# Side-chain chemistry at a minibinder interface with Alba

A largely nonpolar helical surface bordered by charged residues poses a chemical problem: a binder must cover exposed hydrocarbon without crowding it or burying unpaired polar groups. Here the surface belongs to Alba, an archaeal DNA/RNA-binding protein, and the partner is a 74-residue minibinder. All structures and outcomes reflect a computed view of the interface, and none comes from experiment.

Target sequence: MAEVVESKEDENKKSGLQTIYVGTKPLIRYVMAAIALYLNERPNKLKIAARGRAISRAVDVAEVLRTLYLKGILDVEDVKIHTDRIEDKKSPGKTDRVSSMEILLRKKEEVLQRKQS

Starting binder: QEIEIKFRRDDAEVFRAFVRGLSGDPEIRQVLARFFEEDGGDNTKVVERDDLTIILTRDNGVITLKVTLKEAAQ

Structure prediction before any mutation:
């Protein structure tokens, strides 16, 4: 489920990096969460994260933000991949390996605003 | 649980991009764009699609957009 709620009132313009955790819900839910976060907080960076089969959906979210919904505003700065360990529900005390990905989006800092003399 | 997006007047570029992503139907795009631009019209607009309902409301120049998913999901 999308973590970000538009009315997160205690985040009074001092928010650092925020992460949208992509799961199995319809893509539009995560897209809307990211857009709401951007419009409400105007962060310089935004992270899209996912594990396992949700990774493909996280890439989809990042790409539609980059190419459509926030075109010209955000770009992909970095992609990190990891192996996470999660508890095996069938064997307490044992862990399973799962792939994870974090996609870092950053506000396009316009070099054009820095006038070359 | 619903997610809403609030668009201010200077968010027009993002609003138009969001509308393009929601529907390829030019009539729907035009209706939503006109709702964003107009003062003094209706303060609520509902747009129905096969898989979702889009509800826009206007209050003090702020456009709130809500999306409700229909049960015909995949």
């Amino acid at each position: 489920m999308a973590e970000v709620v538009e009315s997160k009132e205690d985040e009074n313009k001092k928010s650092g990096l925020q992460t949208i955790y992509v799961g199995t819900k319809p893509l539009i839910r995560y897209v809307m969460a990211a857009i709401a976060l951007y419009l409400n907080e105007r962060p310089n960076k935004l992270k899209i994260a996912a594990r396992g089969r949700a990774i493909s959906r996280a890439v989809d979210v990042a790409e539609v933000l980059r190419t459509l919904y926030l075109k010209g505003i955000l770009d992909v700065e970095d992609v990190k991949i990891h192996t996470d360990r999660i508890e095996d529900k069938k064997s307490p005390g044992k862990t399973d390996r799962v792939s994870s990905m974090e996609i870092l989006l950053r506000k396009k800092e316009e070099v054009l605003q820095r006038k070359q003399s | 649980q619903e997610i809403e997006i609030k668009f201010r007047r200077d968010d027009a570029e993002v609003f138009r991009a969001f509308v393009r992503g929601l529907s390829g139907d030019p009539e729907i795009r035009q209706v939503l764009a006109r709702f964003f631009e107009e003062d003094g019209g209706d303060n609520t607009k509902v747009v129905e699609r096969d898989d979702l309902t889009i509800i826009l409301t206007r209050d003090n120049g702020v456009i709130t957009l809500k999306v409700t998913l229909k049960e015909a999901a995949q």

Mutations are always in the binder, and Alba's residues are marked as the target's.

## The strands and helix 1

Round 1 changes Glu4 to Lys, Arg8 to Val, Asp11 to Asn and Leu69 to Gln, and predicted affinity falls sharply. Previously, loop residue Asp11 forms a salt bridge with target Arg42, Leu69 on strand 4 rests against target Pro26, and the other two only graze Alba. The variant has no reliable pose. Losing the charge pair may contribute.

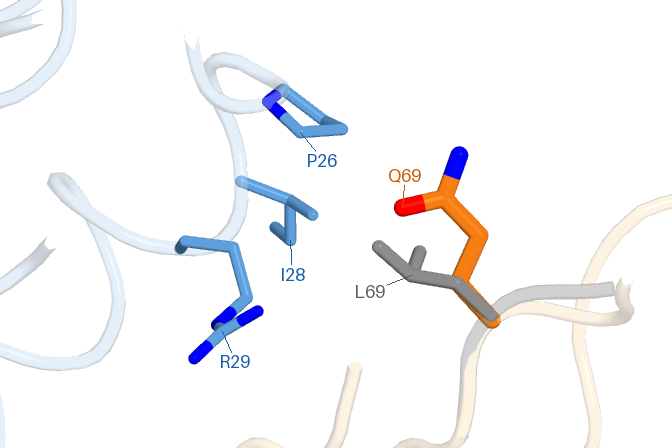
Leu69 to Gln, overlaid on the earlier pose near target Pro26, Ile28 and Arg29, with the old side chain gray, the new one orange and target residues blue. Throughout, dashed lines are the polar contacts of just the one model drawn; the text counts only contacts that most of the models share.

Round 2 sets Ala17 to Asn (helix 1) and Val67 to Ile (strand 4) against the best design so far, and predicted binding is superior. Asn17 keeps alanine's contact with target Tyr69 and adds packing and a backbone hydrogen bond at target Leu68, a plausible benefit of its amide. Ile67 stays on target Met32, which binder Leu69 now reaches after leaving target Pro26. Both mutations carry forward, their contributions unresolved.

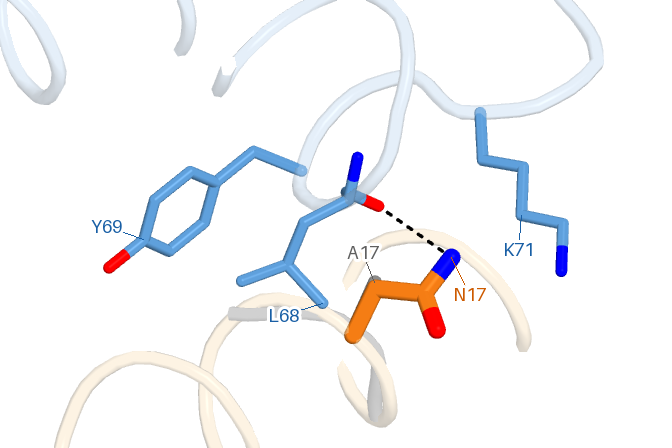
Ala17 to Asn beside target Leu68, Tyr69 and Lys71.

Round 3, Ile5 to Phe with Asp11 to Ser, gives a much weaker predicted binder that cannot be placed reliably. Ile5, on strand 1, had nestled among target Met32, Ile35 and Ala36. A ring may crowd that space, while serine cannot keep the salt bridge.

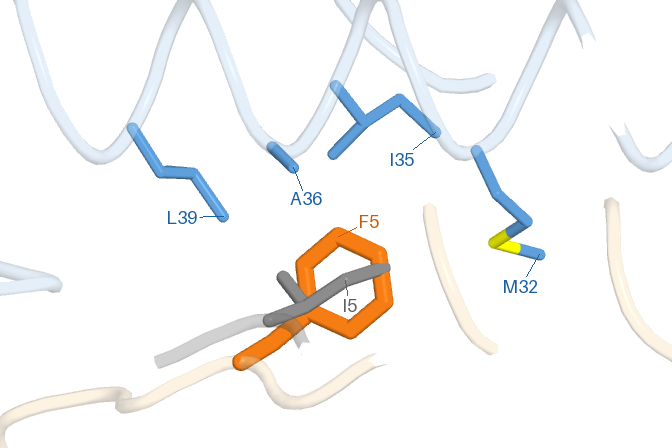
Ile5 to Phe among target Met32, Ile35, Ala36 and Leu39.

Round 4 introduces Asp11 to Tyr, Phe18 to Val, Arg20 to Asp and Leu69 to Glu, and computed affinity drops steeply. No dependable pose remains. Phe18, on helix 1, had covered target Met32, Ile35 and Tyr69, a span probably beyond valine. The salt bridge and Leu69's nonpolar side chain go too, so no single cause stands out.

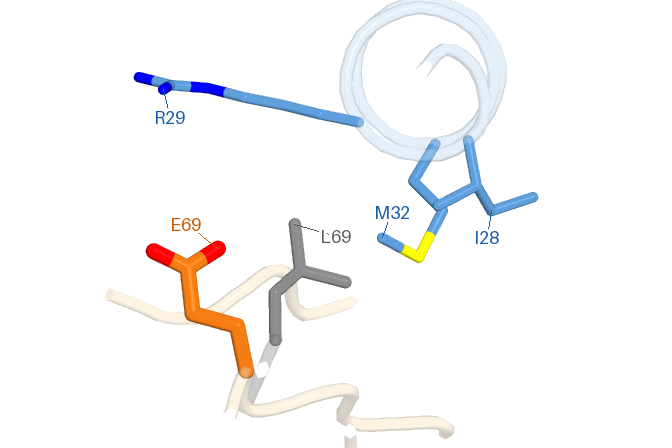
Leu69 to Glu, overlaid on the earlier pose near target Ile28, Arg29 and Met32.

Round 5 combines Arg8 to Leu, Glu13 to Gln, Gly21 to Asn and Ile67 to Val, and modelled binding is far inferior, with the pose uncertain. Gly21, on helix 1, had made a backbone hydrogen bond to target Tyr69, a close approach that asparagine might disturb. Removing Arg8's charge from beside target Arg42 does not rescue the combination.

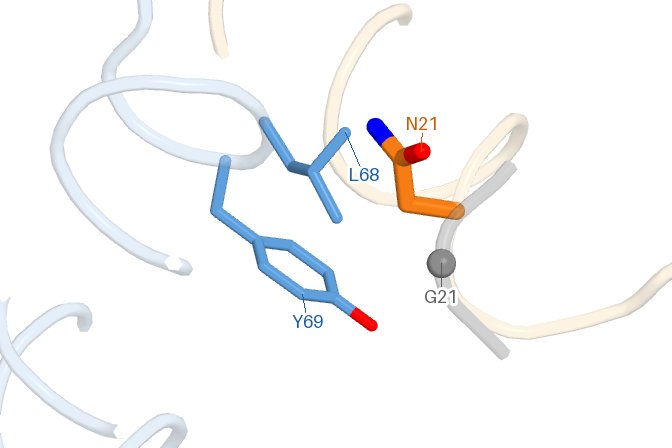
Gly21 to Asn near target Leu68 and Tyr69.

In round 6, Ile5 to Arg alone yields a much weaker predicted binder with no settled pose. The patch of target Met32, Ile35 and Ala36 offers a charged group no partner, which probably explains why arginine cannot replace isoleucine.

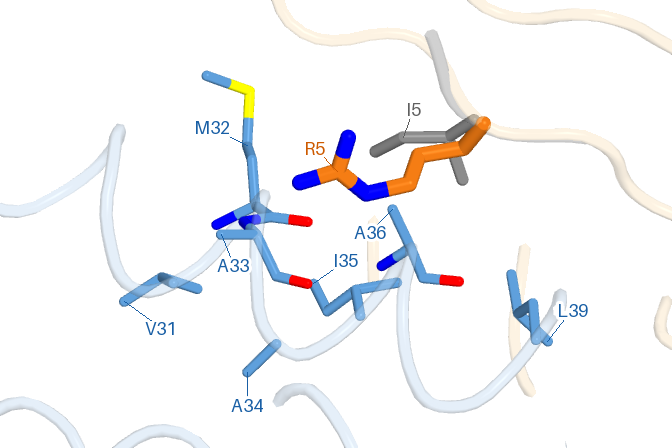
Ile5 to Arg, overlaid on the earlier pose near target Met32, Ile35, Ala36 and Leu39.

With Lys6 to Arg and Val14 to Ile in round 7, predicted affinity holds about steady. On helix 1, Ile14 adds target Ile73 to valine's contacts with target Leu39 and Leu70. Arg6, on strand 1, only brushes target Leu39 and Asn40. The pair is not retained.

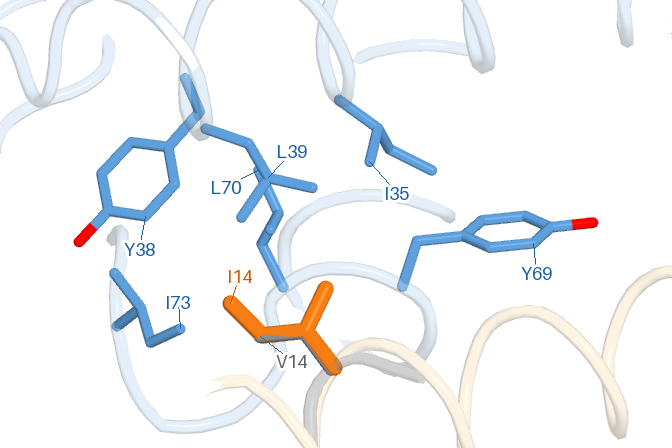
Val14 to Ile near target Tyr38, Leu39, Leu70 and Ile73.

Round 8 tests Ile5 to Met, Asn17 to Leu, Phe18 to Tyr and Arg20 to Met, and computed binding is far inferior, without a trustworthy pose. Leucine cannot form Asn17's side-chain hydrogen bond, tyrosine brings a hydroxyl to a largely nonpolar contact, and methionine lacks isoleucine's branching. Any of these could matter.

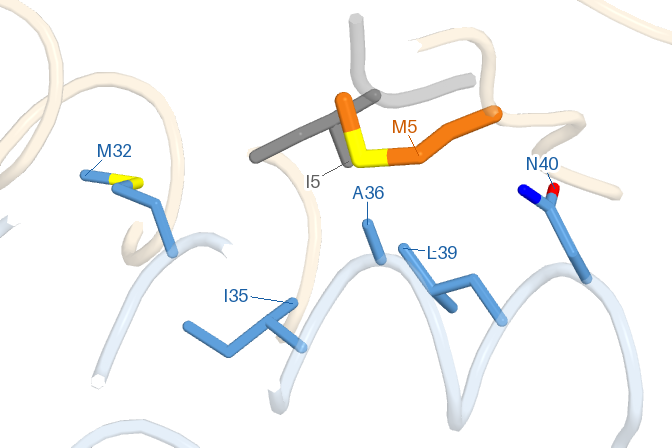
Ile5 to Met near target Met32, Ile35, Ala36 and Leu39.

Round 9, Asn17 to Ala with Leu69 to Tyr, gives a weaker predicted binder. Ala17 loses the hydrogen bond to target Leu68, while binder Tyr69 keeps leucine's contacts with target Arg29 and Met32. The binder appears to shift: strand 1 gains backbone hydrogen bonds to target Asn40, but Ile5 leaves target Met32, and Phe18 and Gly21 lose their contacts with target Tyr69.

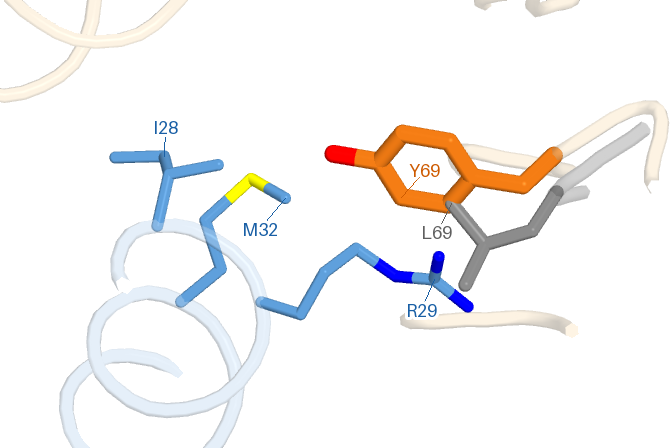
Leu69 to Tyr near target Ile28, Arg29 and Met32, with the old binder overlaid on the new pose.

## Around the target's Leu39 and Leu68

With Phe7 to Leu in round 10, predicted affinity falls sharply and the pose becomes unreliable. Phe7, on strand 1, had lain against target Leu39. Since leucine is also nonpolar, the ring's size or shape probably matters, either for this contact or for the binder's own fold.

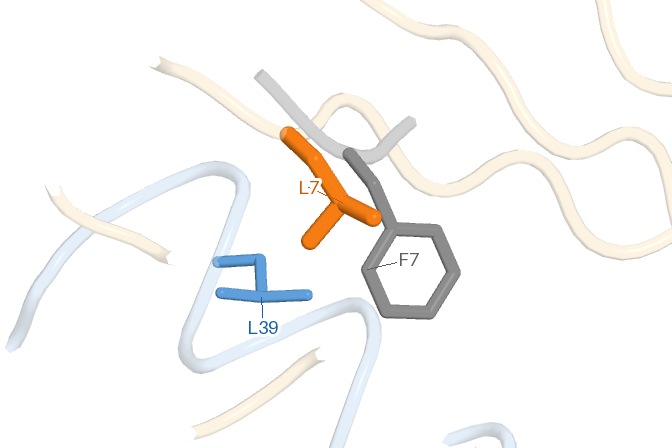
Phe7 to Leu beside target Leu39.

Round 11 pairs Glu13 to Pro with Arg20 to Leu, both in helix 1, and modelled binding is far inferior, with no credible placement. The contacts do not explain this: Glu13 had no consistent partner, and Arg20 only skimmed target Leu68. Proline may distort the helix.

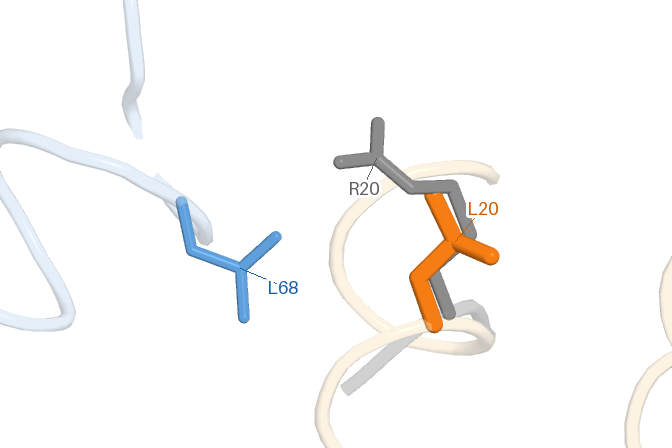
Arg20 to Leu near target Leu68.

Round 12, Val14 to Ile alone, gives a stronger predicted binder and carries forward. Isoleucine keeps target Leu39 and Leu70 and reaches target Tyr38 and Ile73, apparently filling spare nonpolar space. The difference from round 7 may reflect a cost of Arg6 or variation between predictions.

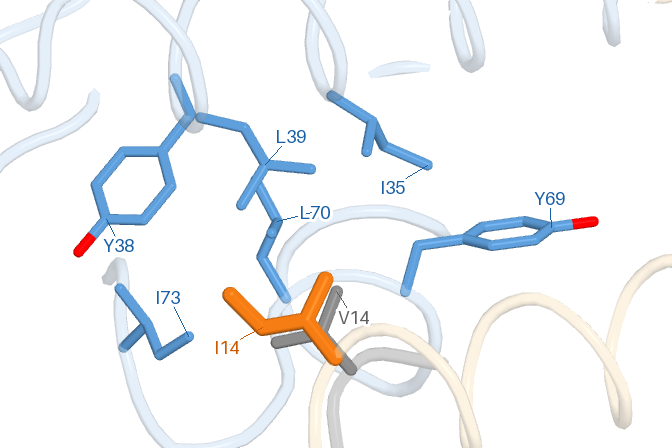
Val14 to Ile among target Tyr38, Leu39, Leu70 and Ile73.

## The Met32 patch and the Ile73 pocket

Round 13 introduces Ile3 to Thr, Leu22 to Phe, Ile63 to Val and Lys70 to Tyr, and predicted affinity rises. All four carry forward. On helix 1, Leu22 only grazed target Tyr69, whereas Phe22 lies against target Ile28 and Met32, a plausible but unisolated source of the gain. Thr3, on strand 1, keeps target Met32 but loses target Arg29, to which binder Leu69 gains a backbone hydrogen bond. Val63 and Tyr70 make no lasting contact with Alba.

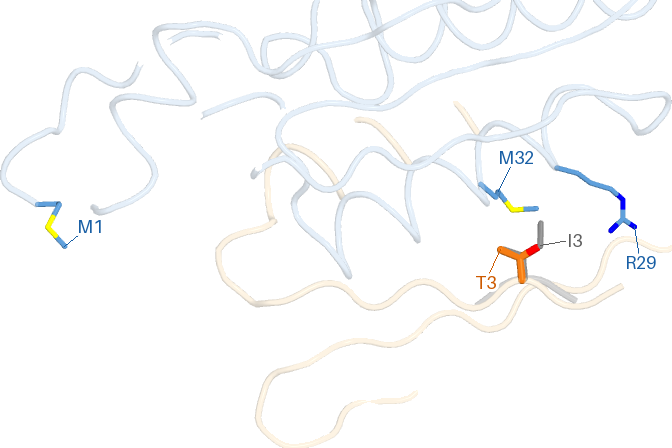
Ile3 to Thr near target Met1, Arg29 and Met32.

Round 14 compares Gln1 to Phe, Glu4 to Asp, Ile5 to Trp and Arg8 to Leu with the best design so far, and computed binding is far inferior, with no convincing pose. Phenylalanine cannot reproduce the Gln1 side chain's hydrogen bonding near target Arg29, and tryptophan may be too bulky against target Met32 and Ala36.

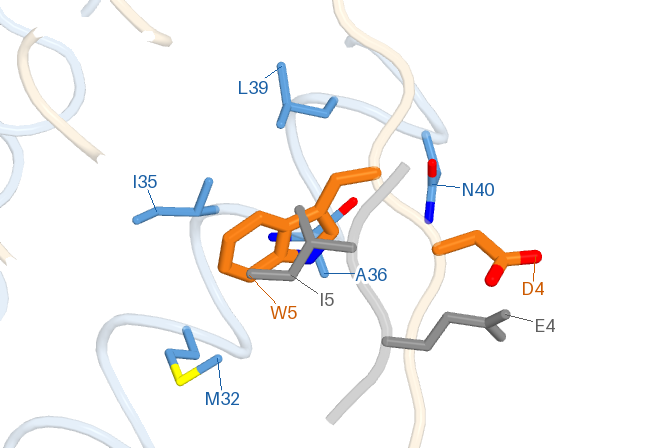
Ile5 to Trp and Glu4 to Asp near target Met32, Ala36, Leu39 and Asn40.

Round 15, with Gln1 to His, Phe7 to Met, Gly21 to Tyr and Leu69 to Glu, gives a much weaker predicted binder. Met7 still touches target Leu39, and Tyr21 keeps its backbone hydrogen bond while packing against target Leu68 and Tyr69. However, His1 loses the hydrogen bond to target Arg29, and both Glu69 and Phe18 lose target Met32. A new salt bridge from Glu69 to target Arg29 apparently fails to compensate.

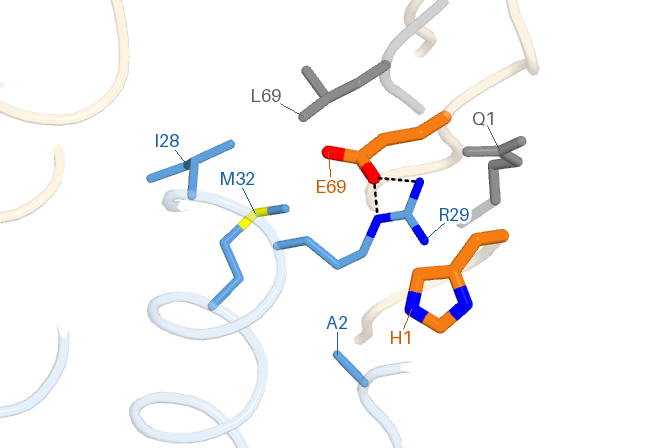
Leu69 to Glu and Gln1 to His near target Ile28, Arg29 and Met32.

With Ile14 to Phe in round 16, predicted affinity drops steeply and no firm pose emerges. The space bounded by target Tyr38, Leu39, Leu70 and Ile73 accommodates isoleucine but is probably too tight for a rigid ring.

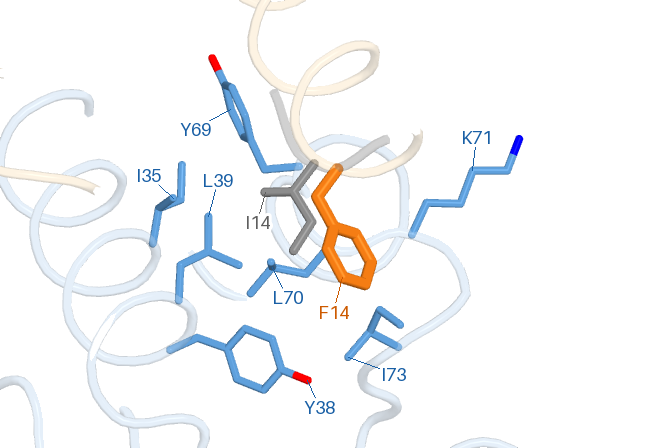
Ile14 to Phe among target Tyr38, Leu39, Leu70 and Ile73.

Round 17 tests Gln1 to Trp with Ile14 to Met, and modelled binding is far inferior. Trp1 reaches target Met32 but gives up the hydrogen bond to target Arg29, and Met14 loses target Leu70. Thr3 and Ile5 also leave target Met32, suggesting a wider disturbance that neither mutation alone can be assigned.

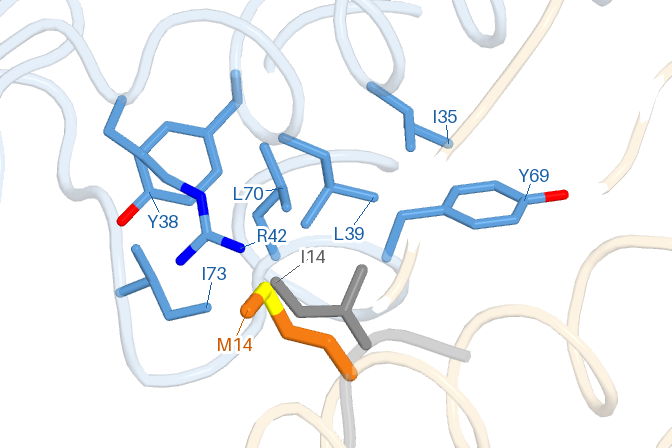
Ile14 to Met near target Tyr38, Leu39, Leu70 and Ile73.

## The whole interface

The best design overall comes from round 13 and retains the mutations from rounds 2 and 12. Its interface is modelled with confidence, and its predicted binding far exceeds that of the start.

Final binder: QETEIKFRRDDAEIFRNFVRGFSGDPEIRQVLARFFEEDGGDNTKVVERDDLTIILTRDNGVVTLKITLYEAAQ

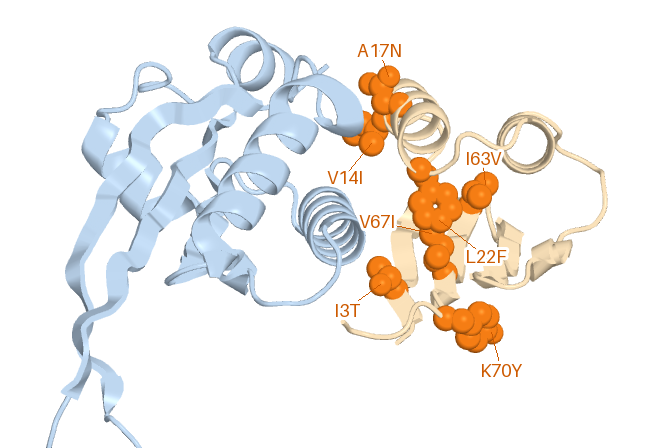
The final complex, with the target pale blue, the binder pale orange and side chains that differ from the start as orange spheres.

The predictions favor closely fitted nonpolar side chains over the target's Met32, Ile35 and Leu39. Single mutations give the clearest guidance: isoleucine rather than arginine at binder position 5, phenylalanine rather than leucine at 7, and isoleucine rather than valine or phenylalanine at 14. Combined mutations lend weaker support to binder Phe18, Phe22, Ile67 and Leu69 around target Met32.

At the edges, the favored design pairs binder Gln1 with target Arg29, Asp11 with target Arg42, Asn17 with the backbone of target Leu68, and the Gly21 backbone with target Tyr69. The predictions argue against charge in the nonpolar center and a ring at position 14 and, more tentatively, against bulky rings at 5, proline in helix 1, and trading nonpolar packing for a peripheral salt bridge.